# Editing an antibody Fv against a bacterial DUF1330 domain-containing protein

Target, a DUF1330 domain-containing protein: MPASQPRSEQIAALAKNPPEGDLYMLNLLKFRDRAVYEDGRETDLTGQQAYMIYGAAVQQIIEGFGGGLLFGGAANALVIGDGDLEWDWVGIMRYPSFEAFINMTQSEEYQKIHVHRDAGLEHQVLINCLDLPQSLSALQAATQ

Starting Fv, with heavy (HC) and light (LC) chains each numbered sequentially: VH: EVTLKESGPALVKPTQTLTLTCTFSGFSLSTPGVGVGWIRQPPGKALEWLANIFASDDKYYNPSLKNRLTISKDTSKNQVVLTMTNMDPVDTATYYCARLRGSSFKVWGQGTMVTVSS VL: DIQMTQSPSSLSASVGDRVTITCLASEDIYAYLAWYQQKPGKAPKLLIYAAVVLKSGVPSRFSGSGSGTDYTLTISSLQPEDFATYYCQQGRISAKTFGGGTKVEIK

Predicted complex (target, then binder):
Amino acid sequence: MPASQPRSEQIAALAKNPPEGDLYMLNLLKFRDRAVYEDGRETDLTGQQAYMIYGAAVQQIIEGFGGGLLFGGAANALVIGDGDLEWDWVGIMRYPSFEAFINMTQSEEYQKIHVHRDAGLEHQVLINCLDLPQSLSALQAATQ
Amino acid sequence: EVTLKESGPALVKPTQTLTLTCTFSGFSLSTPGVGVGWIRQPPGKALEWLANIFASDDKYYNPSLKNRLTISKDTSKNQVVLTMTNMDPVDTATYYCARLRGSSFKVWGQGTMVTVSS
Amino acid sequence: DIQMTQSPSSLSASVGDRVTITCLASEDIYAYLAWYQQKPGKAPKLLIYAAVVLKSGVPSRFSGSGSGTDYTLTISSLQPEDFATYYCQQGRISAKTFGGGTKVEIK
């Protein structure tokens, strides 16, 4: 079962008014206990192991589009909030532009390895974040 | 500035092998995710994809023509070469090379017309 | 192979008209779709990629929409320089395919 995919409406909205400069894509990841491939292949991989096949390959692909991993790590503990920590991994990928992000996700190389992401993830949230100067400007506009 | 230019014979006889060279500048075919593709267009007809080659040396061919096509690259010369065997008059077309990023052809060469006739 | 059916094959329109061109894929292509413009004697030019993303430098009167198997190119107010042939192209699988083209002619 694949993880969530971007909807065309979400991409179109972002494309209409893309952030200037770098994109900071925050990934919140929940791994399956066992990997499940859409093609039905048998595997002994855990969800995390399958995702790491994708993770190793995609970092090299992203570098070809001018981006890279800014931060990655296991979600260790819930410090503020209710309930249990529901995420296993947190990553931030930097892209030099919206166009670079889209071209990466549309690439042949990315499509070949995307099956491992879908096999490894129970679900994912992907959030584009503004850098601090843009965030402060947006906040000021919203209070007027 | 990214540019591509096709070169090769303007006239080929039936059964001969066509060799086309794409010479490009403004990018390197050693950069991950970059590719070059070949597309042809018979006079007055639609575009037809032929082949792609990537920096990884992965190669993809139009299934209906795969037995006739070979694509290769020389990264140091910024060149990609397409070879098509057993040419026929139906293969008369303008042949384009184009830079591939993502799943689309971002920048195209001017094209070279190849006529196949006796 | 994924077949792309483009319609109409030709149309006549006046400057200022809204023009819509459609492309139907034989199976889901997950927005791996591009639109190209070609003028006589010239190479094609990319307008839109990822179904909805306008290439830098392309006028904002061009837009793409659609999902699944059904995709549309829209020109909101046709200009004299827009009289050309338009092609869609799927990028979902390694064997790329183009639509048959739509010729947009001045009325």

All structures and outcomes described here are computed predictions, not measurements.

## Round 1

HC Pro32 in CDR-H1 rests on target Gly64, while HC Gly102 in CDR-H3 grazes target Phe65, Asn103 and Gln106 through Glu108. What does HC P32N/G102L do?

Result: The variant ranks far worse than the starting design, which remains the template, the best design so far. It cannot be placed reliably on the target, so its contacts are unknown. Leucine may crowd the space around glycine, but either edit could be responsible.

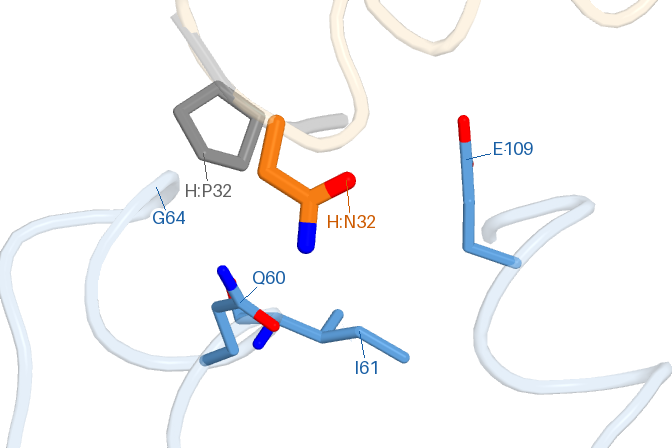
HC P32N overlaid on the template's pose near target Gln60, Ile61, Gly64 and Glu109, with the old side chain gray, the new one orange and target residues blue. Each close-up shows one of several predicted models, with close polar atoms joined by dashes; the text counts only contacts that most of the models share.

## Round 2

LC Ala31 in CDR-L1 lightly touches target Ser8 and Gln106, and LC Ile93 in CDR-L3 just reaches target Glu108. How does LC A31L/I93S fare?

Result: The pair is predicted to improve binding and enters the template. LC Leu31 packs against target Ser8, and its backbone hydrogen-bonds to Gln106, while LC Ser93 stays peripheral. Leucine plausibly fills space that alanine leaves open, though the two edits are not tested separately.

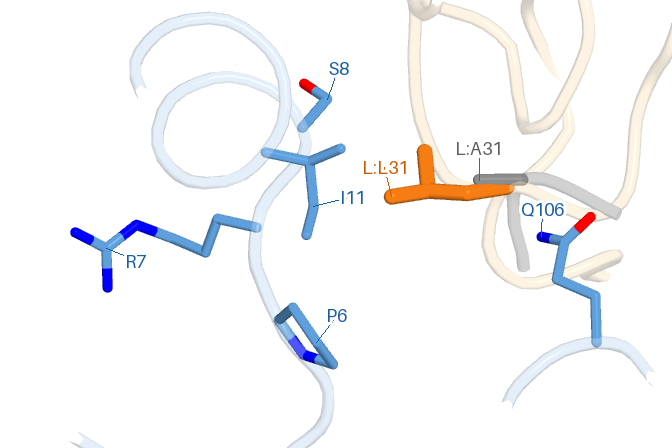
LC A31L with target Pro6, Arg7, Ser8, Ile11 and Gln106.

## Round 3

HC Pro32 sits against target Gly64, and LC Ser93 skims target Glu108. What happens when HC P32G is paired with the reversal LC S93I?

Result: The variant ranks about level with the template, and neither edit is kept. HC Gly32 only brushes target Gly64, Phe65 and Glu109, as LC Ile93 does Glu108 and Gln111. Either both edits matter little or their effects cancel.

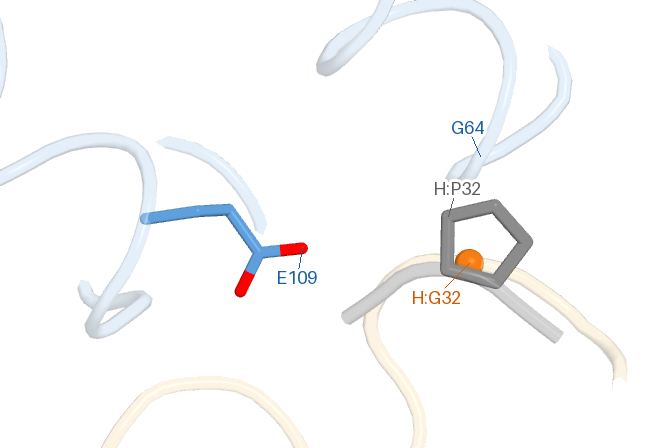
HC P32G with target Gly64 and Glu109.

## Round 4

HC Ser56 in CDR-H2 makes faint contact with target Glu109. What is the effect of HC S56T, which adds a methyl group?

Result: Predicted binding is essentially unchanged, so serine stays. Threonine makes no lasting contact with the target, suggesting that a small side chain here contributes little.

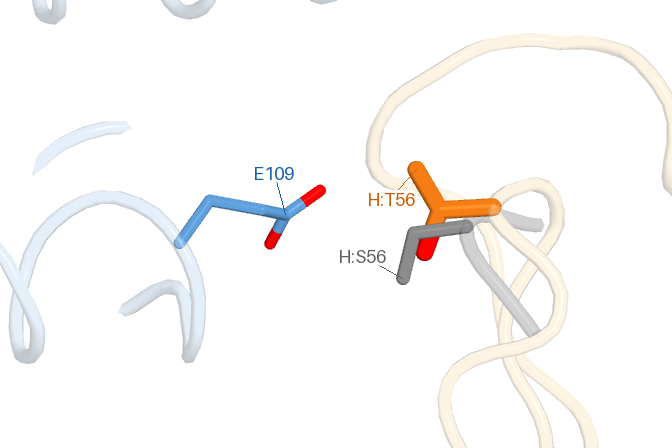
HC S56T with target Glu109.

## Round 5

HC Gly33 in CDR-H1 hydrogen-bonds to target Glu109 through its backbone. How does HC G33M compare?

Result: It scores about even with the template and is not adopted. Methionine lies against target Ile61, Gly64, Phe65 and Glu109, but the backbone hydrogen bond is gone. The added packing may simply offset that loss.

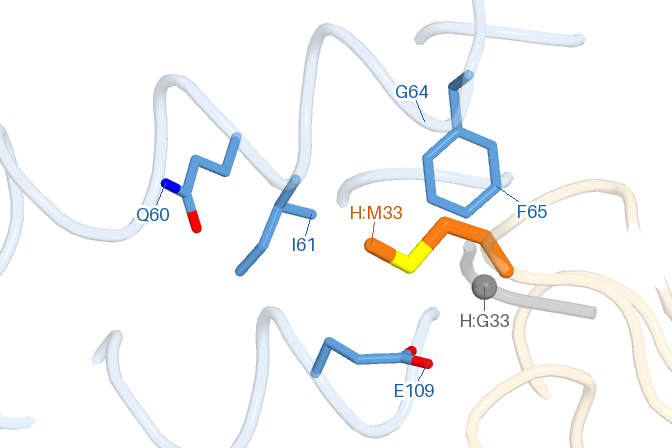
HC G33M with target Gln60, Ile61, Gly64, Phe65 and Glu109.

## Round 6

HC Gly102 grazes target Asn103 and Gln106 through Glu108, while the framework residue LC Tyr49 leans on target Ile102. What follows from HC G102S with LC Y49A?

Result: The combination is predicted to impair binding and is dropped. HC Ser102 packs against target Asn103 and Gln106 and hydrogen-bonds to the Asn103 backbone, but LC Ala49 has no stable contact. Nearby, HC Ser103 rearranges its contacts with target Gln106 and gains a bond to Gln111, and HC Pro32 comes off target Gly64. Uncovering the hydrophobic target Ile102 and disturbing CDR-H3 could both contribute.

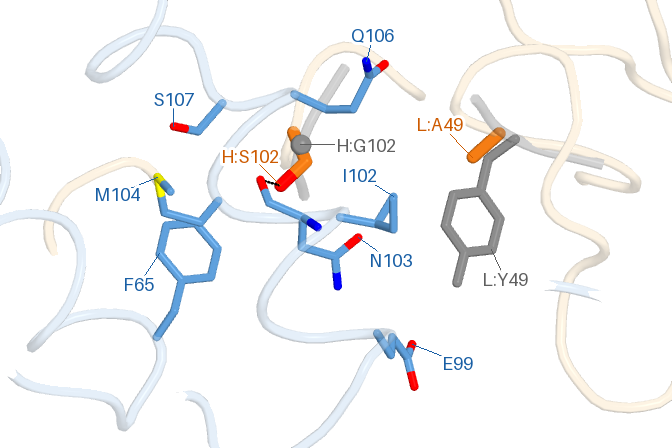
HC G102S and LC Y49A with target Phe65, Glu99, Ile102, Asn103, Met104, Gln106 and Ser107.

## Round 7

LC Leu31 packs against target Ser8, with its backbone bonded to target Gln106. What does the larger side chain of LC L31W do?

Result: The design is predicted to bind about as well as before, and leucine remains. Tryptophan keeps the backbone bond, hydrogen-bonds to target Gln5 and spreads over Pro6, Ile11, Ile102, Thr105 and Gln106. LC Tyr30 also reaches target Gln5, while LC Val53 loses target Ala15. The contacts do not explain why this wider footprint brings no gain.

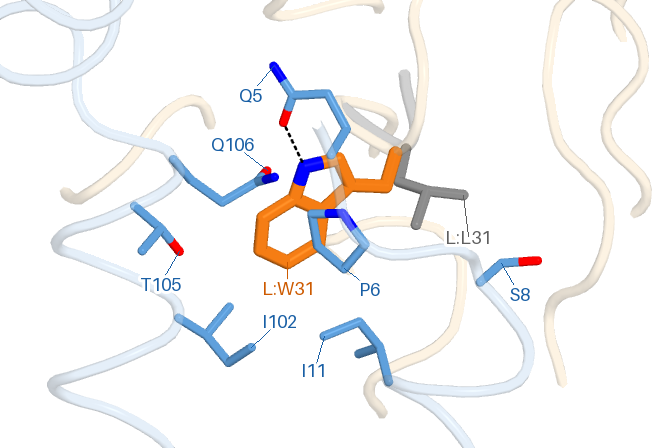
LC L31W with target Gln5, Pro6, Ser8, Ile11, Ile102, Thr105 and Gln106.

## Round 8

LC Tyr32 in CDR-L1 lies against target Gln106 and Gln111 and hydrogen-bonds to the backbone of target Thr105. What happens when LC Y32F removes its hydroxyl?

Result: The edit is predicted to boost binding and joins the template. Phenylalanine keeps the packing on both glutamines without the Thr105 bond, and HC Ser103 loses its packing and backbone bond with target Gln106. These losses do not account for the gain. One possibility is that burying the hydroxyl costs more in lost contact with water than its bond repays.

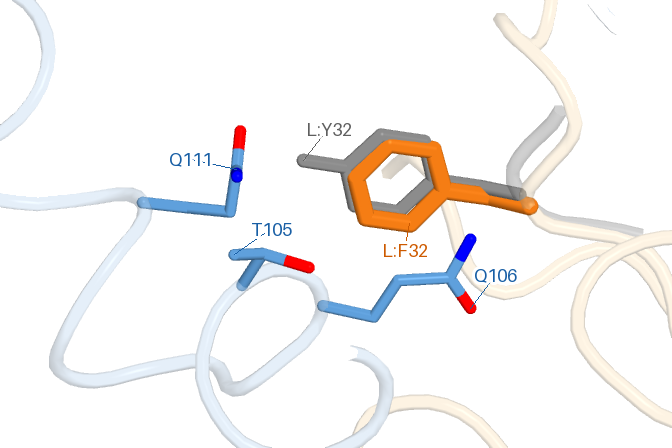
LC Y32F with target Thr105, Gln106 and Gln111.

## Round 9

The backbone of HC Gly33 bonds to target Glu109, and HC Gly102 skims target Asn103 and Gln106 through Glu108. How does HC G33E/G102E fare?

Result: It scores far below the template and is discarded. No dependable model of the complex emerges. The new glutamates may be repelled by target Glu108 and Glu109, or may not fit where glycine does; their separate effects are unknown.

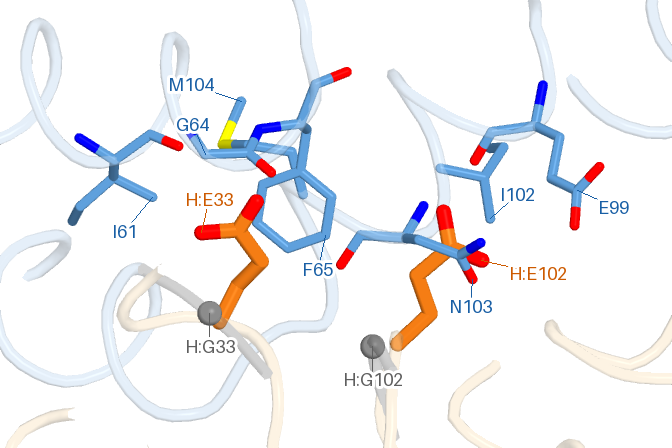
HC G33E/G102E overlaid on the template's pose near target Ile61, Gly64, Phe65, Glu99, Ile102, Asn103 and Met104.

## Round 10

In CDR-H2, HC Ser56 just reaches target Glu109 and HC Tyr60 hydrogen-bonds to target Lys112. What do the positive charges of HC S56R/Y60K do?

Result: Together they are predicted to diminish binding, so the template stands. HC Arg56 forms a salt bridge with target Glu109, but HC Lys60 sits close to the likewise positive target Lys112. That repulsion, along with loss of the tyrosine, may outweigh the new bridge.

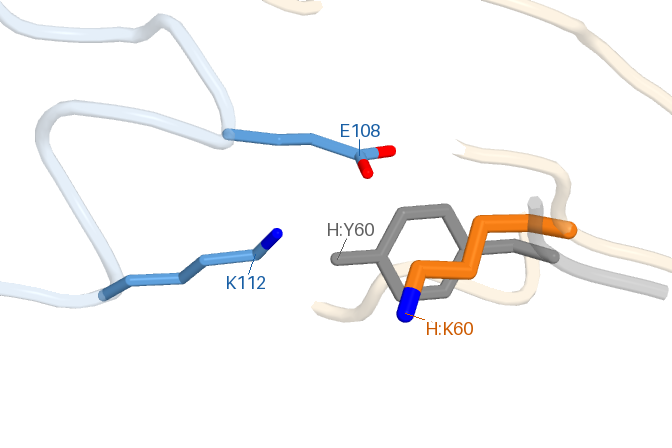
HC Y60K with target Glu108 and Lys112.

## Round 11

HC Phe54 in CDR-H2 rests on target Glu108, and LC Val52 in CDR-L2 sits against Ile11 and Ala12 of a target helix. Where does HC F54Y with LC V52N rank?

Result: This variant ranks worse and is set aside. HC Tyr54 still packs against target Glu108, whereas LC Asn52 only grazes target Ser8, Ile11, Ala12 and Ala15. Among other shifts, LC Val53 loses target Ala15 and HC Tyr60 loses its bond to target Lys112. A polar amide probably suits the hydrophobic helix face less than valine does, although the HC edit may share the blame.

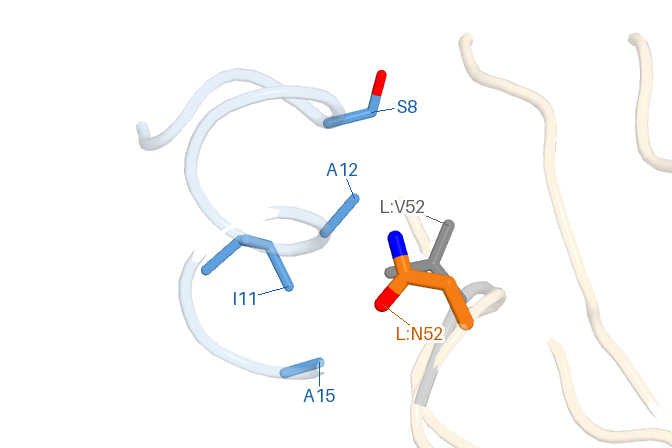
LC V52N with target Ser8, Ile11, Ala12 and Ala15.

## Round 12

HC Phe54 meets target Glu108 with an aromatic side chain. What if HC F54K puts a flexible, positive one there?

Result: The ranking hardly moves, and phenylalanine is retained. Lysine preserves the packing on target Glu108 and adds a salt bridge to Glu109, while LC Ser94 loses its hydrogen bond to target Glu108. Gain and loss may balance, and the ring itself appears dispensable.

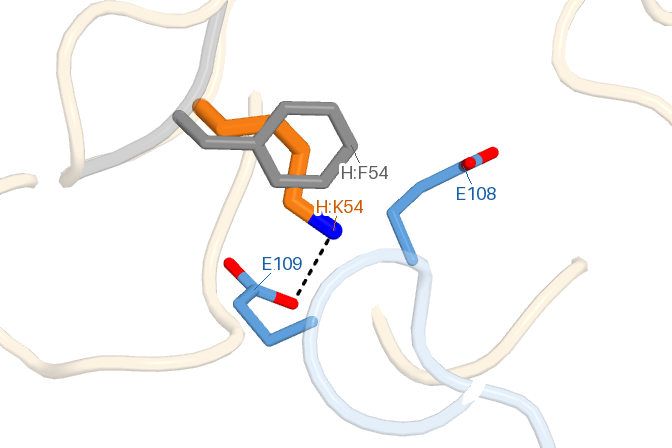
HC F54K with target Glu108 and Glu109.

## Round 13

HC Arg101 in CDR-H3 hydrogen-bonds to the backbone of target Gly64 and lies along Phe65. How does HC R101K compare?

Result: Lysine scores on a par with arginine, which stays in the template. It gives up the hydrogen bond but packs against target Phe65 and Asn103. A long, positive side chain beside Phe65 may matter more than that particular bond.

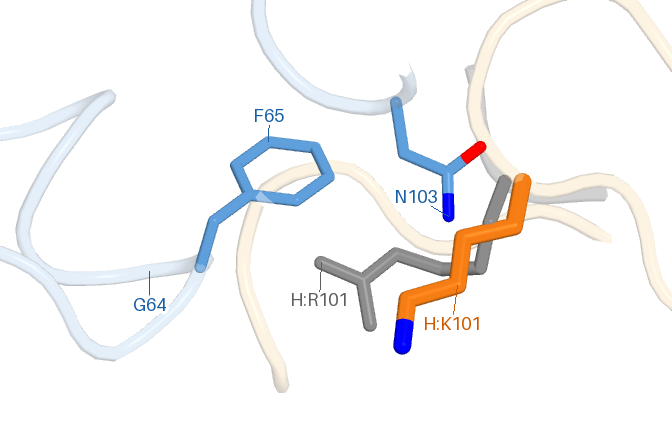
HC R101K with target Gly64, Phe65 and Asn103.

## Round 14

HC Gly102 still makes only glancing contact with target Asn103 and Gln106 through Glu108. What does HC G102S do alone?

Result: The variant is predicted to bind worse, so glycine stays. Serine again packs against target Asn103 and Gln106 and bonds to the Asn103 backbone. However, HC Lys106 loses its bond to target Asn103, and the bond from HC Ser103 shifts to the backbone of target Gln106. Even a small side chain seems to unsettle its neighbours, which also fits the poorer rankings in rounds 1, 6 and 9.

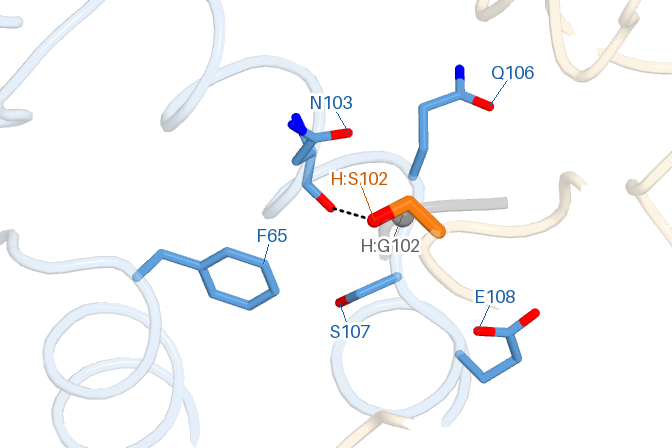
HC G102S with target Phe65, Asn103, Gln106, Ser107 and Glu108.

## Round 15

HC Val34 in CDR-H1 has no consistent contact with the target. What comes of HC V34N?

Result: It scores above the template and is carried forward. Asparagine makes no consistent contact either. Elsewhere, LC Leu31 gains packing on target Ile11, and HC Tyr60 loses its bond to target Lys112. The contacts offer no clear explanation, though an indirect effect on loop shape is possible.

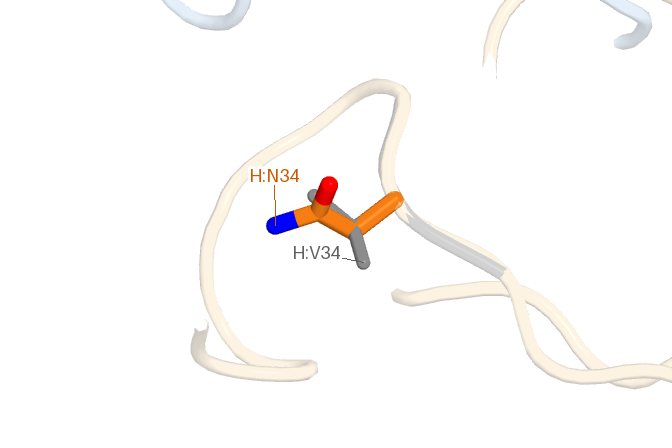
HC V34N, with no target residue near enough to be drawn.

## The best design

The best design of the series carries HC V34N and LC A31L/Y32F/I93S. It ranks far better than the start, and its interface is predicted with confidence.

Final sequence: VH: EVTLKESGPALVKPTQTLTLTCTFSGFSLSTPGNGVGWIRQPPGKALEWLANIFASDDKYYNPSLKNRLTISKDTSKNQVVLTMTNMDPVDTATYYCARLRGSSFKVWGQGTMVTVSS VL: DIQMTQSPSSLSASVGDRVTITCLASEDIYLFLAWYQQKPGKAPKLLIYAAVVLKSGVPSRFSGSGSGTDYTLTISSLQPEDFATYYCQQGRSSAKTFGGGTKVEIK

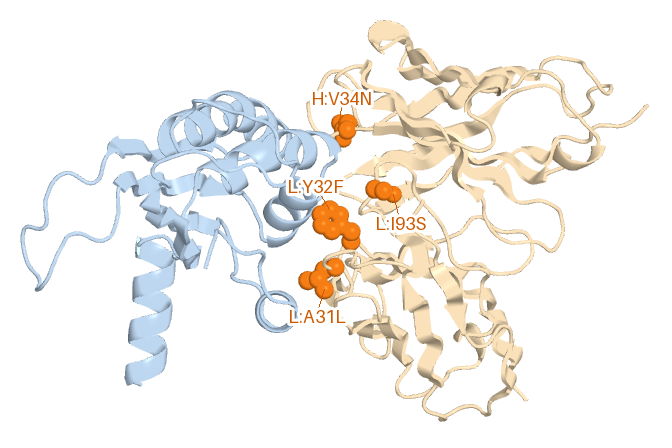
The whole final complex, with the target pale blue, the binder pale orange and side chains that differ from the start shown as orange spheres.

## What does this target want from a binder?

The predictions favor nonpolar side chains across much of the light chain's contact surface. LC Leu31 and Val52 cover the target helix bearing Ser8, Ile11 and Ala12, while LC Tyr49 and Val53 cover target Ile102 and Phe98. At LC position 32, phenylalanine is preferred to tyrosine against target Gln106 and Gln111.

Polar residues carry the neighbouring surface in the final model. HC Asp58 pairs with target Lys112, and LC Lys96 with target Glu108, on which HC Phe54 and Tyr60 also rest. HC Ser103 and Lys106 hydrogen-bond to target Gln106 and Asn103 respectively, an arrangement apparently best served by glycine at HC position 102. Arginine or lysine suits HC position 101 beside target Phe65, and away from the interface asparagine is favored over valine at HC position 34.

The clearest thing to avoid is replacing HC Gly102. On the weaker evidence of paired edits, the predictions also disfavor acids near target Glu108 and Glu109, a positive charge beside target Lys112, and loss of hydrophobic packing at LC positions 49 and 52. Added bulk, as with HC Met33 or LC Trp31, widens contact without improving predicted binding.